# Designing a minibinder for the charged surface of a fungal Nudix protein

Charged surfaces pose an awkward problem. Water already suits their side chains well, so a binder must replace that water with equally good partners. Our target, a Nudix hydrolase domain-containing protein from Pezizomycotina, complicates matters by offering both signs: a glutamate-rich patch, and loops where lysines and arginines surround an exposed tryptophan.

All structures and binding outcomes here come from computation, not measurement.

Target sequence: MSKANIKGTVTSVEPLDTKDAKWVRLVKISYDDPNSTPRTWESSERLTRPKDSESDGVGIIAVLKAPGQKPAILLQKQYRPPIDKICIEVPAGLIDAGETPEECAIRELKEETGYVGTLAKGDDSGSVSCLMFNDPGFCNTNLNFVHITIDMTLEENKNPVQNLEENEFIECFTVPLDELWETCRKLADEGCGIDARVGTLAEGFRVAKMWGMFK

Starting binder, 90 residues: GFEERLARVMEKASPRGKRRIERLLKRARELHASGLISDDEFATLANYAVNSPSPEAREQAADLAAELLRSATNDDVEDFAREALRYLER

Here is the predicted structure of the unmutated complex.
């Protein structure tokens, strides 16, 4: 069977009346600036963040480890109607009520990619990033990164099987960490969108290389 | 009937789909038993549960959840509506 087509097509774009919106809303925020001057700011908000949750979801920094091979990051391709492109992203998912970011990341990794992973531990920092805001000049959406190691010596990781919903079209692929920047450039030149979180990670590797920070 | 159809859907559903349907239906049954959602509202959610692959059933459930969220005066109904919309997002 040939590889499934994951590209969609935008057929129209029309104004969305606020009363018809189900998942987002436009808001006008009134605030006092640092000089105590009243001002306003237009923003969009996700309607479905649980009331008691600080976070919408997680992004998963999943690194594959195999003997004799360079570590590789797990990425995915997904069609994104707002940009009408296949976008290069990390695996990600929304946090369920009562779920921790760590639990969400392990569950979402298995569901979206079929891989079984374990939390990666850094020296002092643990596996969960600070809360990060996606585009705070425009919206209030956010996430945590969760760092996961995928042990490729485990049998269940040799032939992972995705468990996608009928409305999900996600292709997974891996990139050696030291090739991430060049791979992002190539994919962008081929017409993919690069998610800013992936692009920023890649630029971090480039900065480190250009300035000799880790050798 | 309903339970037989639900069992068939659950047998074929993915783990994620099964979990979503089970949780959504459990919450809807609790609210319905408490009189917090109507017979018609429960019927719409039940129809989604047994017809979940259907885009039409999904849209009807999303429309209902959005209406409940906009009009809720009870915290449990509001929380349910928010969770249901979250599951039905795209």
């Amino acid at each position: 069977m040939s590889k499934a087509n994951i590209k969609g097509t935008v057929t129209s774009v029309e104004p969305l009346d606020t009363k018809d919106a189900k998942w987002v809303r436009l808001v006008k925020i009134s605030y006092d600036d640092p000089n105590s001057t009243p001002r306003t700011w237009e923003s969009s908000e996700r309607l479905t963040r649980p009331k008691d949750s600080e976070s919408d979801g997680v992004g998963i920094i999943a690194v594959l480890k195999a003997p004799g091979q360079k570590p590789a990051i797990l990425l995915q391709k997904q069609y994104r109607p707002p940009i009408d492109k296949i976008c290069i992203e990390v695996p990600a998912g929304l946090i369920d009520a009562g779920e921790t970011p760590e639990e969400c990341a392990i569950r979402e990794l298995k569901e979206e990619t079929g891989y079984v992973g374990t939390l990666a531990k850094g020296d002092d920092s643990g596996s969960v990033s600070c809360l990060m805001f996606n585009d705070p000049g425009f919206c209030n959406t956010n996430l945590n990164f969760v760092h996961i190691t995928i042990d490729m010596t485990l049998e269940e990781n040799k032939n992972p099987v995705q468990n996608l919903e009928e409305n999900e079209f996600i292709e997974c692929f891996t990139v050696p960490l030291d090739e991430l920047w060049e791979t992002c450039r190539k994919l962008a030149d081929e017409g993919c969108g690069i998610d800013a979180r992936v692009g920023t990670l890649a630029e971090g590797f480039r900065v480190a290389k250009m300035w000799g920070m880790f050798k | 009937g309903f339970e037989e159809r639900l069992a068939r859907v659950m047998e074929k559903a993915s783990p994620r789909g099964k979990r979503r349907i089970e949780r959504l239906l459990k919450r809807a049954r609790e609210l319905h038993a408490s009189g917090l959602i109507s017979d018609d509202e429960f019927a719409t959610l039940a129809n989604y549960a047994v017809n979940s692959p259907s885009p039409e059933a999904r849209e009807q459930a999303a429309d209902l959840a959005a209406e409940l969220l906009r009009s809720a005066t009870n915290d449990d109904v509001e929380d349910f509506a928010r969770e249901a919309l979250r599951y039905l997002e795209r």

The binder's helix 2 faces the acidic patch, while helices 4 and 5 meet the basic loops. Each candidate adds mutations to the working design, the best so far, and is compared with it. Mutated residues always belong to the binder.

## A62L and E89M

Ala62, in helix 4, rests against target Lys22 and Trp23. Glu89, in the closing loop, touches the same tryptophan and pairs with target Arg46. What's the likely effect of A62L with E89M?

Result: Likely a large loss in binding.

The model finds no convincing placement for this candidate. Leucine may crowd a space that fits alanine, and methionine cannot form a salt bridge, but the two effects can't be separated here.

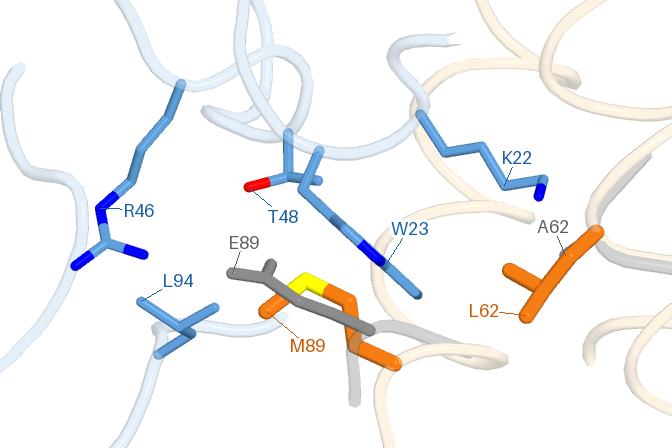
E89M and A62L near target Lys22, Trp23 and Arg46, with old side chains gray, new ones orange and target residues blue. Only one of the repeated predictions is pictured each time, with dashes for its possible hydrogen bonds; a bond that most other predictions lack is treated as absent in the text.

## R19K, R82Y and E89D

Arg19, in helix 2, pairs with target Glu111 and lies against target Arg107. Arg82, in helix 5, hydrogen-bonds to the backbone of target Leu47, and Glu89 pairs with target Arg46. In short, what should we expect from R19K, R82Y and E89D?

Result: They are expected to diminish binding.

No reliable complex emerges. Two of the swaps preserve charge, but all three alter reach or hydrogen-bonding geometry, and any could be responsible.

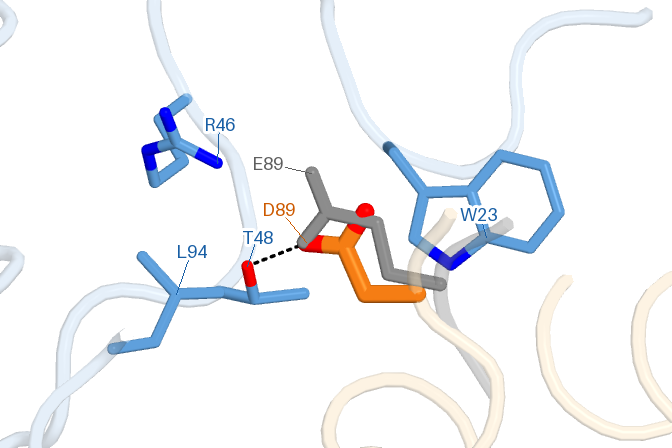
E89D beside target Trp23, Arg46, Thr48 and Leu94.

## D63L and R86S

Asp63, in helix 4, forms a salt bridge with target Lys22. Arg86, in helix 5, hydrogen-bonds to the target backbone at Thr48, Asp56 and Ile95. Suppose D63L and R86S were present. Would this be a poorer binder?

Result: Yes, it is predicted to be poorer.

Its position on the target becomes uncertain. Serine is probably too short to reach arginine's backbone partners, and leucine offers the lysine no countercharge.

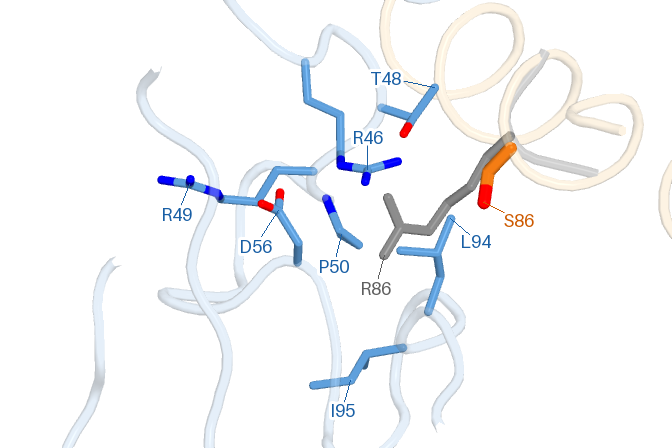
R86S with target Thr48, Pro50, Asp56, Leu94 and Ile95.

## R19I and L85M

Arg19 pairs with target Glu111. Leu85, in helix 5, leans on target Trp23 and hydrogen-bonds to it through the binder's backbone. Are R19I and L85M likely to strengthen binding?

Result: No, the prediction is that they weaken it.

There is no trustworthy pose to inspect. Isoleucine removes a positive charge beside the acidic patch, a plausible cost, though flexible methionine may also fit the tryptophan less well.

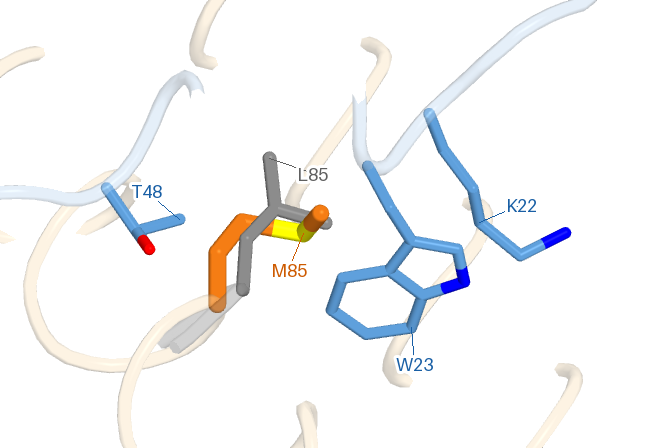
L85M near target Lys22, Trp23 and Thr48.

## G17K and D79E

Gly17, in helix 2, makes a backbone hydrogen bond to target Glu165. Asp79, in helix 5, only grazes target Lys51. Would the G17K, D79E variant be a stronger or a weaker candidate?

Result: Stronger, the model suggests. It becomes the working design.

Lys17 lies along target Glu165 and forms a salt bridge with target Glu166, although binder Ser14 loses its hydrogen bond to Glu165. Glu79 remains marginal. The added charge pair is the likelier explanation, but neither mutation is tested alone.

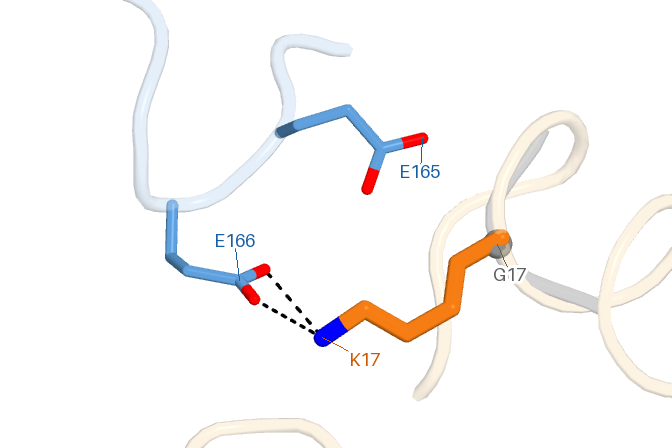
G17K beside target Glu165 and Glu166.

## K17Q and R70S

Lys17 now engages target Glu165 and Glu166, while Arg70, in helix 4, brushes target Lys19 and Ala21. What's the likely effect of K17Q with R70S?

Result: Likely a loss in binding.

Gln17 hardly reaches Glu165, and Ser70 has no lasting contact. Glutamine is polar but neutral, so the missing salt bridge suggests that charge is what position 17 contributes.

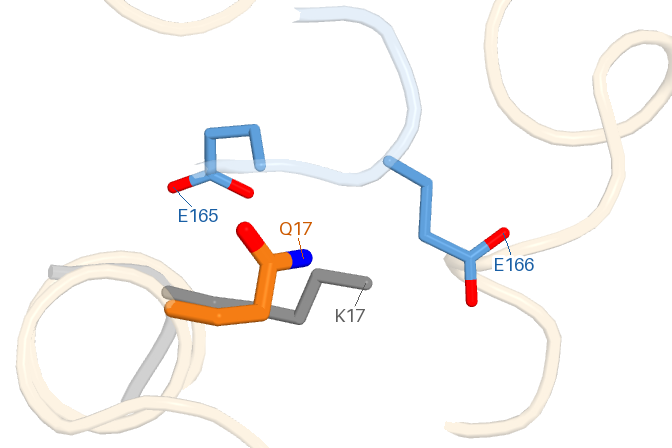
K17Q beside target Glu165 and Glu166.

## E79A, L85Y and R86L

In helix 5, Glu79 skims target Lys51, Leu85 rests on target Trp23, and Arg86 hydrogen-bonds to target backbone. What is the expected effect of E79A, L85Y and R86L?

Result: They are expected to diminish binding sharply.

The candidate cannot be placed with confidence. Like serine earlier, leucine cannot reproduce the side-chain hydrogen bonds of Arg86. Tyrosine's bulk at 85 may add to the trouble.

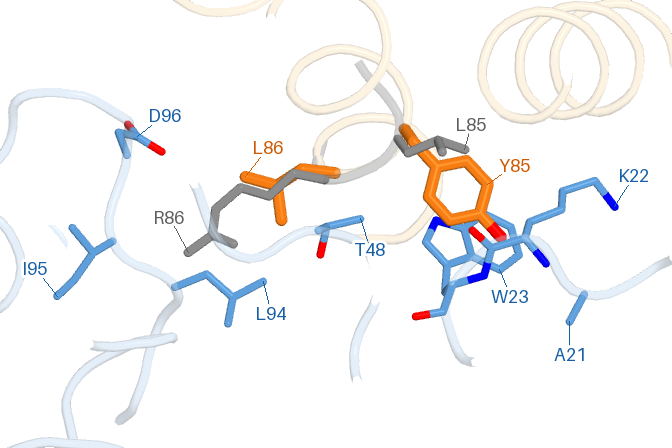
R86L and L85Y, laid onto the earlier design's pose, near target Trp23, Thr48, Leu94 and Ile95.

## D63M and E78Y

Asp63 pairs with target Lys22, and Glu78, in helix 5, sits at the fringe of target Lys51. Suppose D63M and E78Y were present. Would binding suffer?

Result: Yes, the model predicts a poorer binder.

Met63 only brushes Lys22, and Tyr78 finds no steady partner. Elsewhere, binder Glu79 and Glu89 gain contacts, but Arg16 loses target Glu112 and Arg82 loses target Leu47. Both hydrophobic replacements for Asp63 appear in losing candidates, suggesting that its charge is useful.

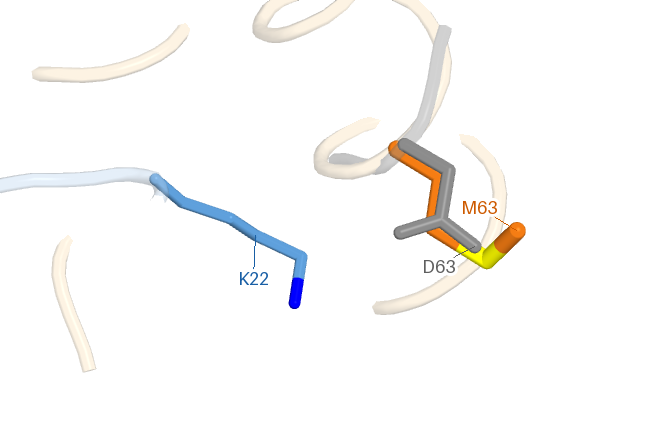
D63M beside target Lys22.

## E78A and E89F

Glu78 is barely in reach of target Lys51, while Glu89 touches target Trp23 and pairs with target Arg46. Are E78A and E89F likely to strengthen binding?

Result: No, they are predicted to be about neutral, and the working design stays.

Ala78 makes no steady contact, and Phe89 keeps the contact with Trp23 without the salt bridge. Binder Glu79 and Leu85 gain contacts, while Arg82 loses its backbone bond. The Arg46 pairing therefore looks dispensable, which shifts suspicion in the first candidate toward A62L.

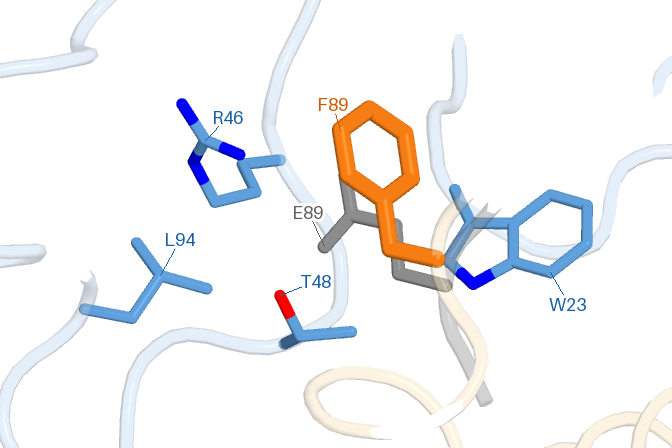
E89F among target Trp23, Arg46, Thr48 and Leu94.

## A62E and E79D

Ala62 nestles against target Lys22 and Trp23, and Glu79 lightly touches target Lys51. Would A62E with E79D make a stronger or a weaker candidate?

Result: Weaker, according to the prediction.

No dependable pose is found. The starting design tolerates Asp79, so A62E is the likelier cause. Glutamate might seem a good partner for Lys22, but as with leucine, there may be too little room.

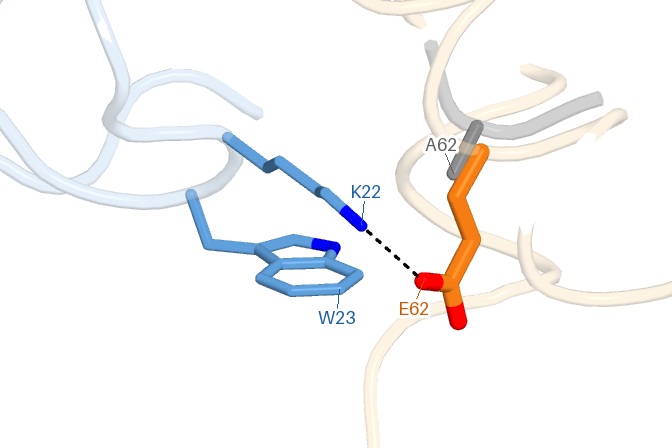
A62E beside target Lys22 and Trp23.

## P15L and R23K

Both positions lie in helix 2. Pro15 sits against target Asn163, and Arg23 just reaches target Ala97. What's the likely effect of P15L with R23K?

Result: Likely a gain in binding. This candidate becomes the working design.

Leu15 keeps the Asn163 contact, and Lys23 forms a salt bridge with target Asp96. Binder Ser14 now hydrogen-bonds to the backbone of target Leu164, and binder Arg58 pairs with target Glu165. The helix seems to seat better, through either mutation or both.

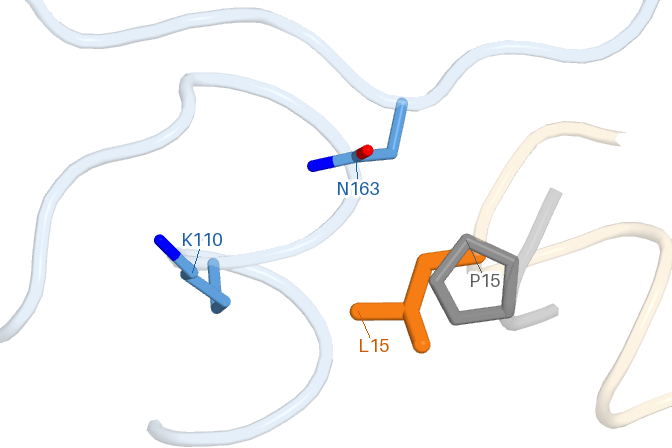
P15L near target Lys110 and Asn163.

## K17E, R19Q and L88F

Lys17 pairs with target Glu166, and Arg19 now with target Asp96 as well as Glu111. Leu88, in helix 5, grazes target Trp23. Briefly, how should K17E, R19Q and L88F affect binding?

Result: They are expected to diminish it greatly.

The model settles on no clear complex. Reversing one positive charge and erasing another probably spoils the match with the acidic patch. The role of Phe88 is unknown.

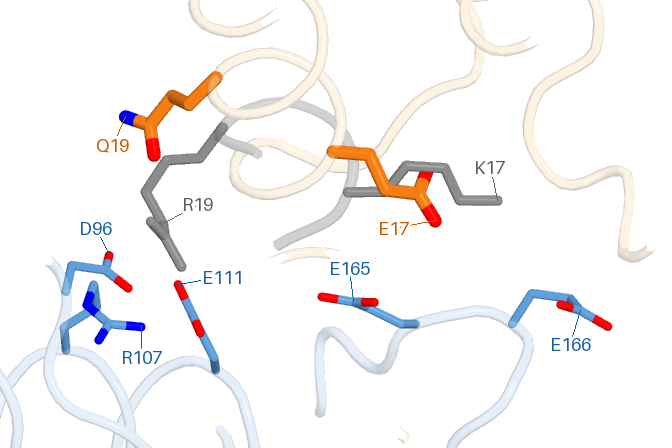
R19Q and K17E with target Asp96, Arg107, Glu111, Glu165 and Glu166.

## D75P and E83Y

In helix 5, Asp75 forms a salt bridge with target Lys51, while Glu83 has no regular partner on the target. Suppose D75P and E83Y were present. Would this be a poorer binder?

Result: Yes, poorer in the prediction.

Neither new residue holds a contact. Binder Glu79 slips off Lys51 and Ser14 loses its backbone bond, though Arg86 gains one to target Asp56. Losing the salt bridge is a plausible cause, and proline may also disturb the helix.

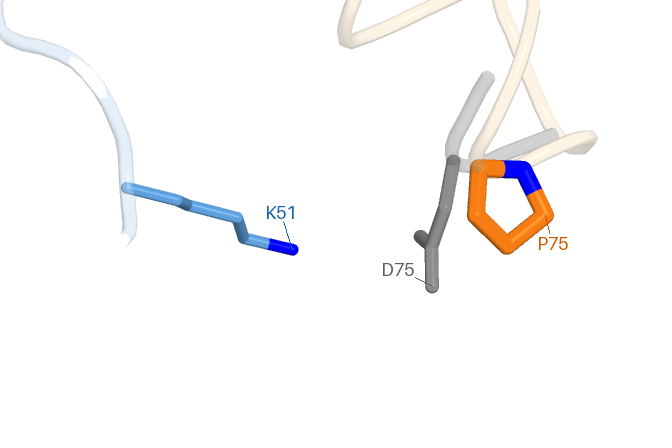
D75P near target Lys51.

## L15E and P53A

Leu15 rests on target Asn163, and Pro53, in a binder loop, on target Glu166. Are L15E and P53A likely to strengthen binding?

Result: No, they probably weaken it, by the model's estimate.

Ala53 keeps its contact, but Glu15 has none that lasts. Binder Ser14, Lys23 and Glu79 also lose interactions. Proline and leucine both sit against Asn163, whereas a carboxylate this near the acidic patch may prefer water.

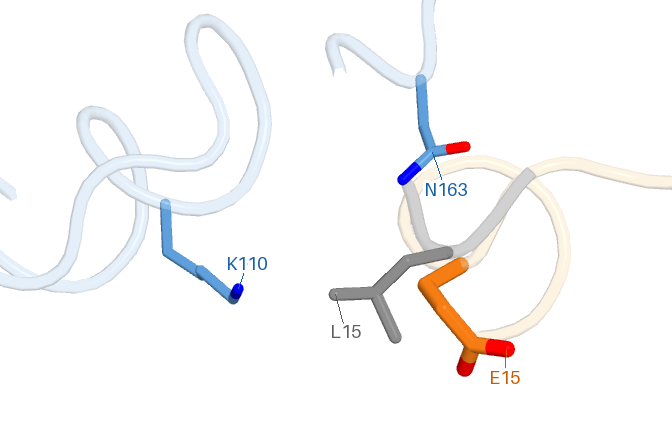
L15E near target Lys110 and Asn163.

## R16F and D75E

Arg16, in helix 2, forms salt bridges with target Glu108, Glu111, Glu112 and Glu168. Asp75 pairs with target Lys51. Would R16F with D75E make a stronger or a weaker candidate?

Result: Much weaker, the prediction says.

The binder shifts on the target, and neither new residue keeps a steady contact. Binder Arg20 picks up target Glu111, but Ser14, Leu15 and Lys17 lose contacts. Phenylalanine cannot neutralize a cluster of carboxylates, so it probably matters more than the milder D75E.

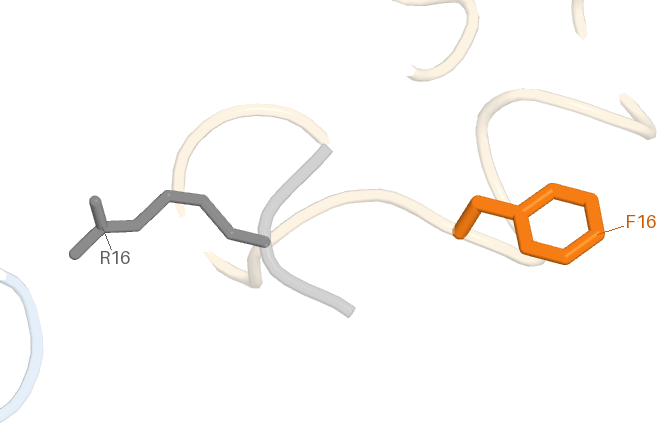
R16F, with the old binder laid onto the new pose and no target residue close enough to draw.

## S14N, R20K and E83M

Ser14, just before helix 2, touches target Asn163 and hydrogen-bonds to the backbone of target Leu164. Arg20 pairs with target Glu165, and Glu83 makes no stable target contact. What's the likely effect of S14N, R20K and E83M?

Result: Likely a large gain in binding. This becomes the working design.

Asn14 retains serine's contacts, Lys20 keeps the salt bridge and also lies against Glu165, and Met83 stays clear of the target. Binder Leu15 adds contact with target Lys110 and a backbone hydrogen bond to Asn163, which Arg16 now touches too. Lys17 no longer leans on Glu165. A snugger fit is plausible, but these modest changes don't fully explain the size of the gain or single out one mutation.

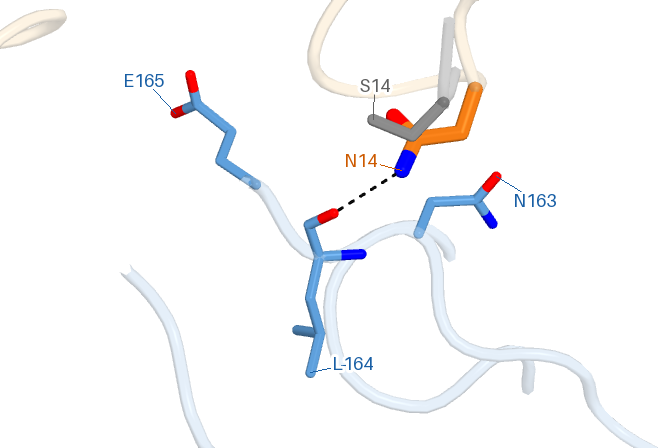
S14N beside target Asn163, Leu164 and Glu165.

## What this target wants

The last candidate is the best overall, carrying S14N, P15L, G17K, R20K, R23K, D79E and E83M. It has a confidently modelled interface and is predicted to bind far better than the start.

Final binder: GFEERLARVMEKANLRKKRKIEKLLKRARELHASGLISDDEFATLANYAVNSPSPEAREQAADLAAELLRSATNDDVEEFARMALRYLER

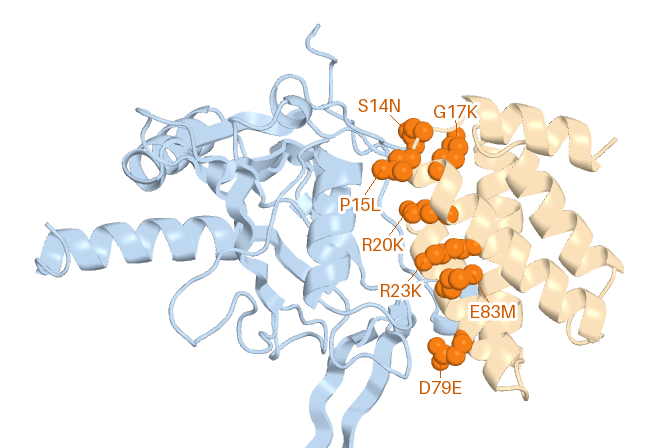
The final complex, with the target pale blue, the binder pale orange and side chains that differ from the start as orange spheres.

The predictions favor a positive face on helix 2: arginine at 16 for the target's glutamate cluster, arginine at 19 for its Asp96 and Glu111, and lysines at 17, 20 and 23 for its Glu166, Glu165 and Asp96. Beside these, they favor a small polar residue at 14 and a nonpolar one at 15, against target Asn163.

At the basic loops, they favor a small residue at 62 and leucine at 85 by target Trp23, aspartates at 63 and 75 for target Lys22 and Lys51, and arginines at 82 and 86 to bond with target backbone. Position 89 appears to accept either glutamate or phenylalanine.

They disfavor removing positive charge or adding acids along helix 2's binding face, enlarging Ala62, and replacing Arg86 with a side chain that cannot make its hydrogen bonds. Because every mutation is tried in company, each of these preferences remains an inference.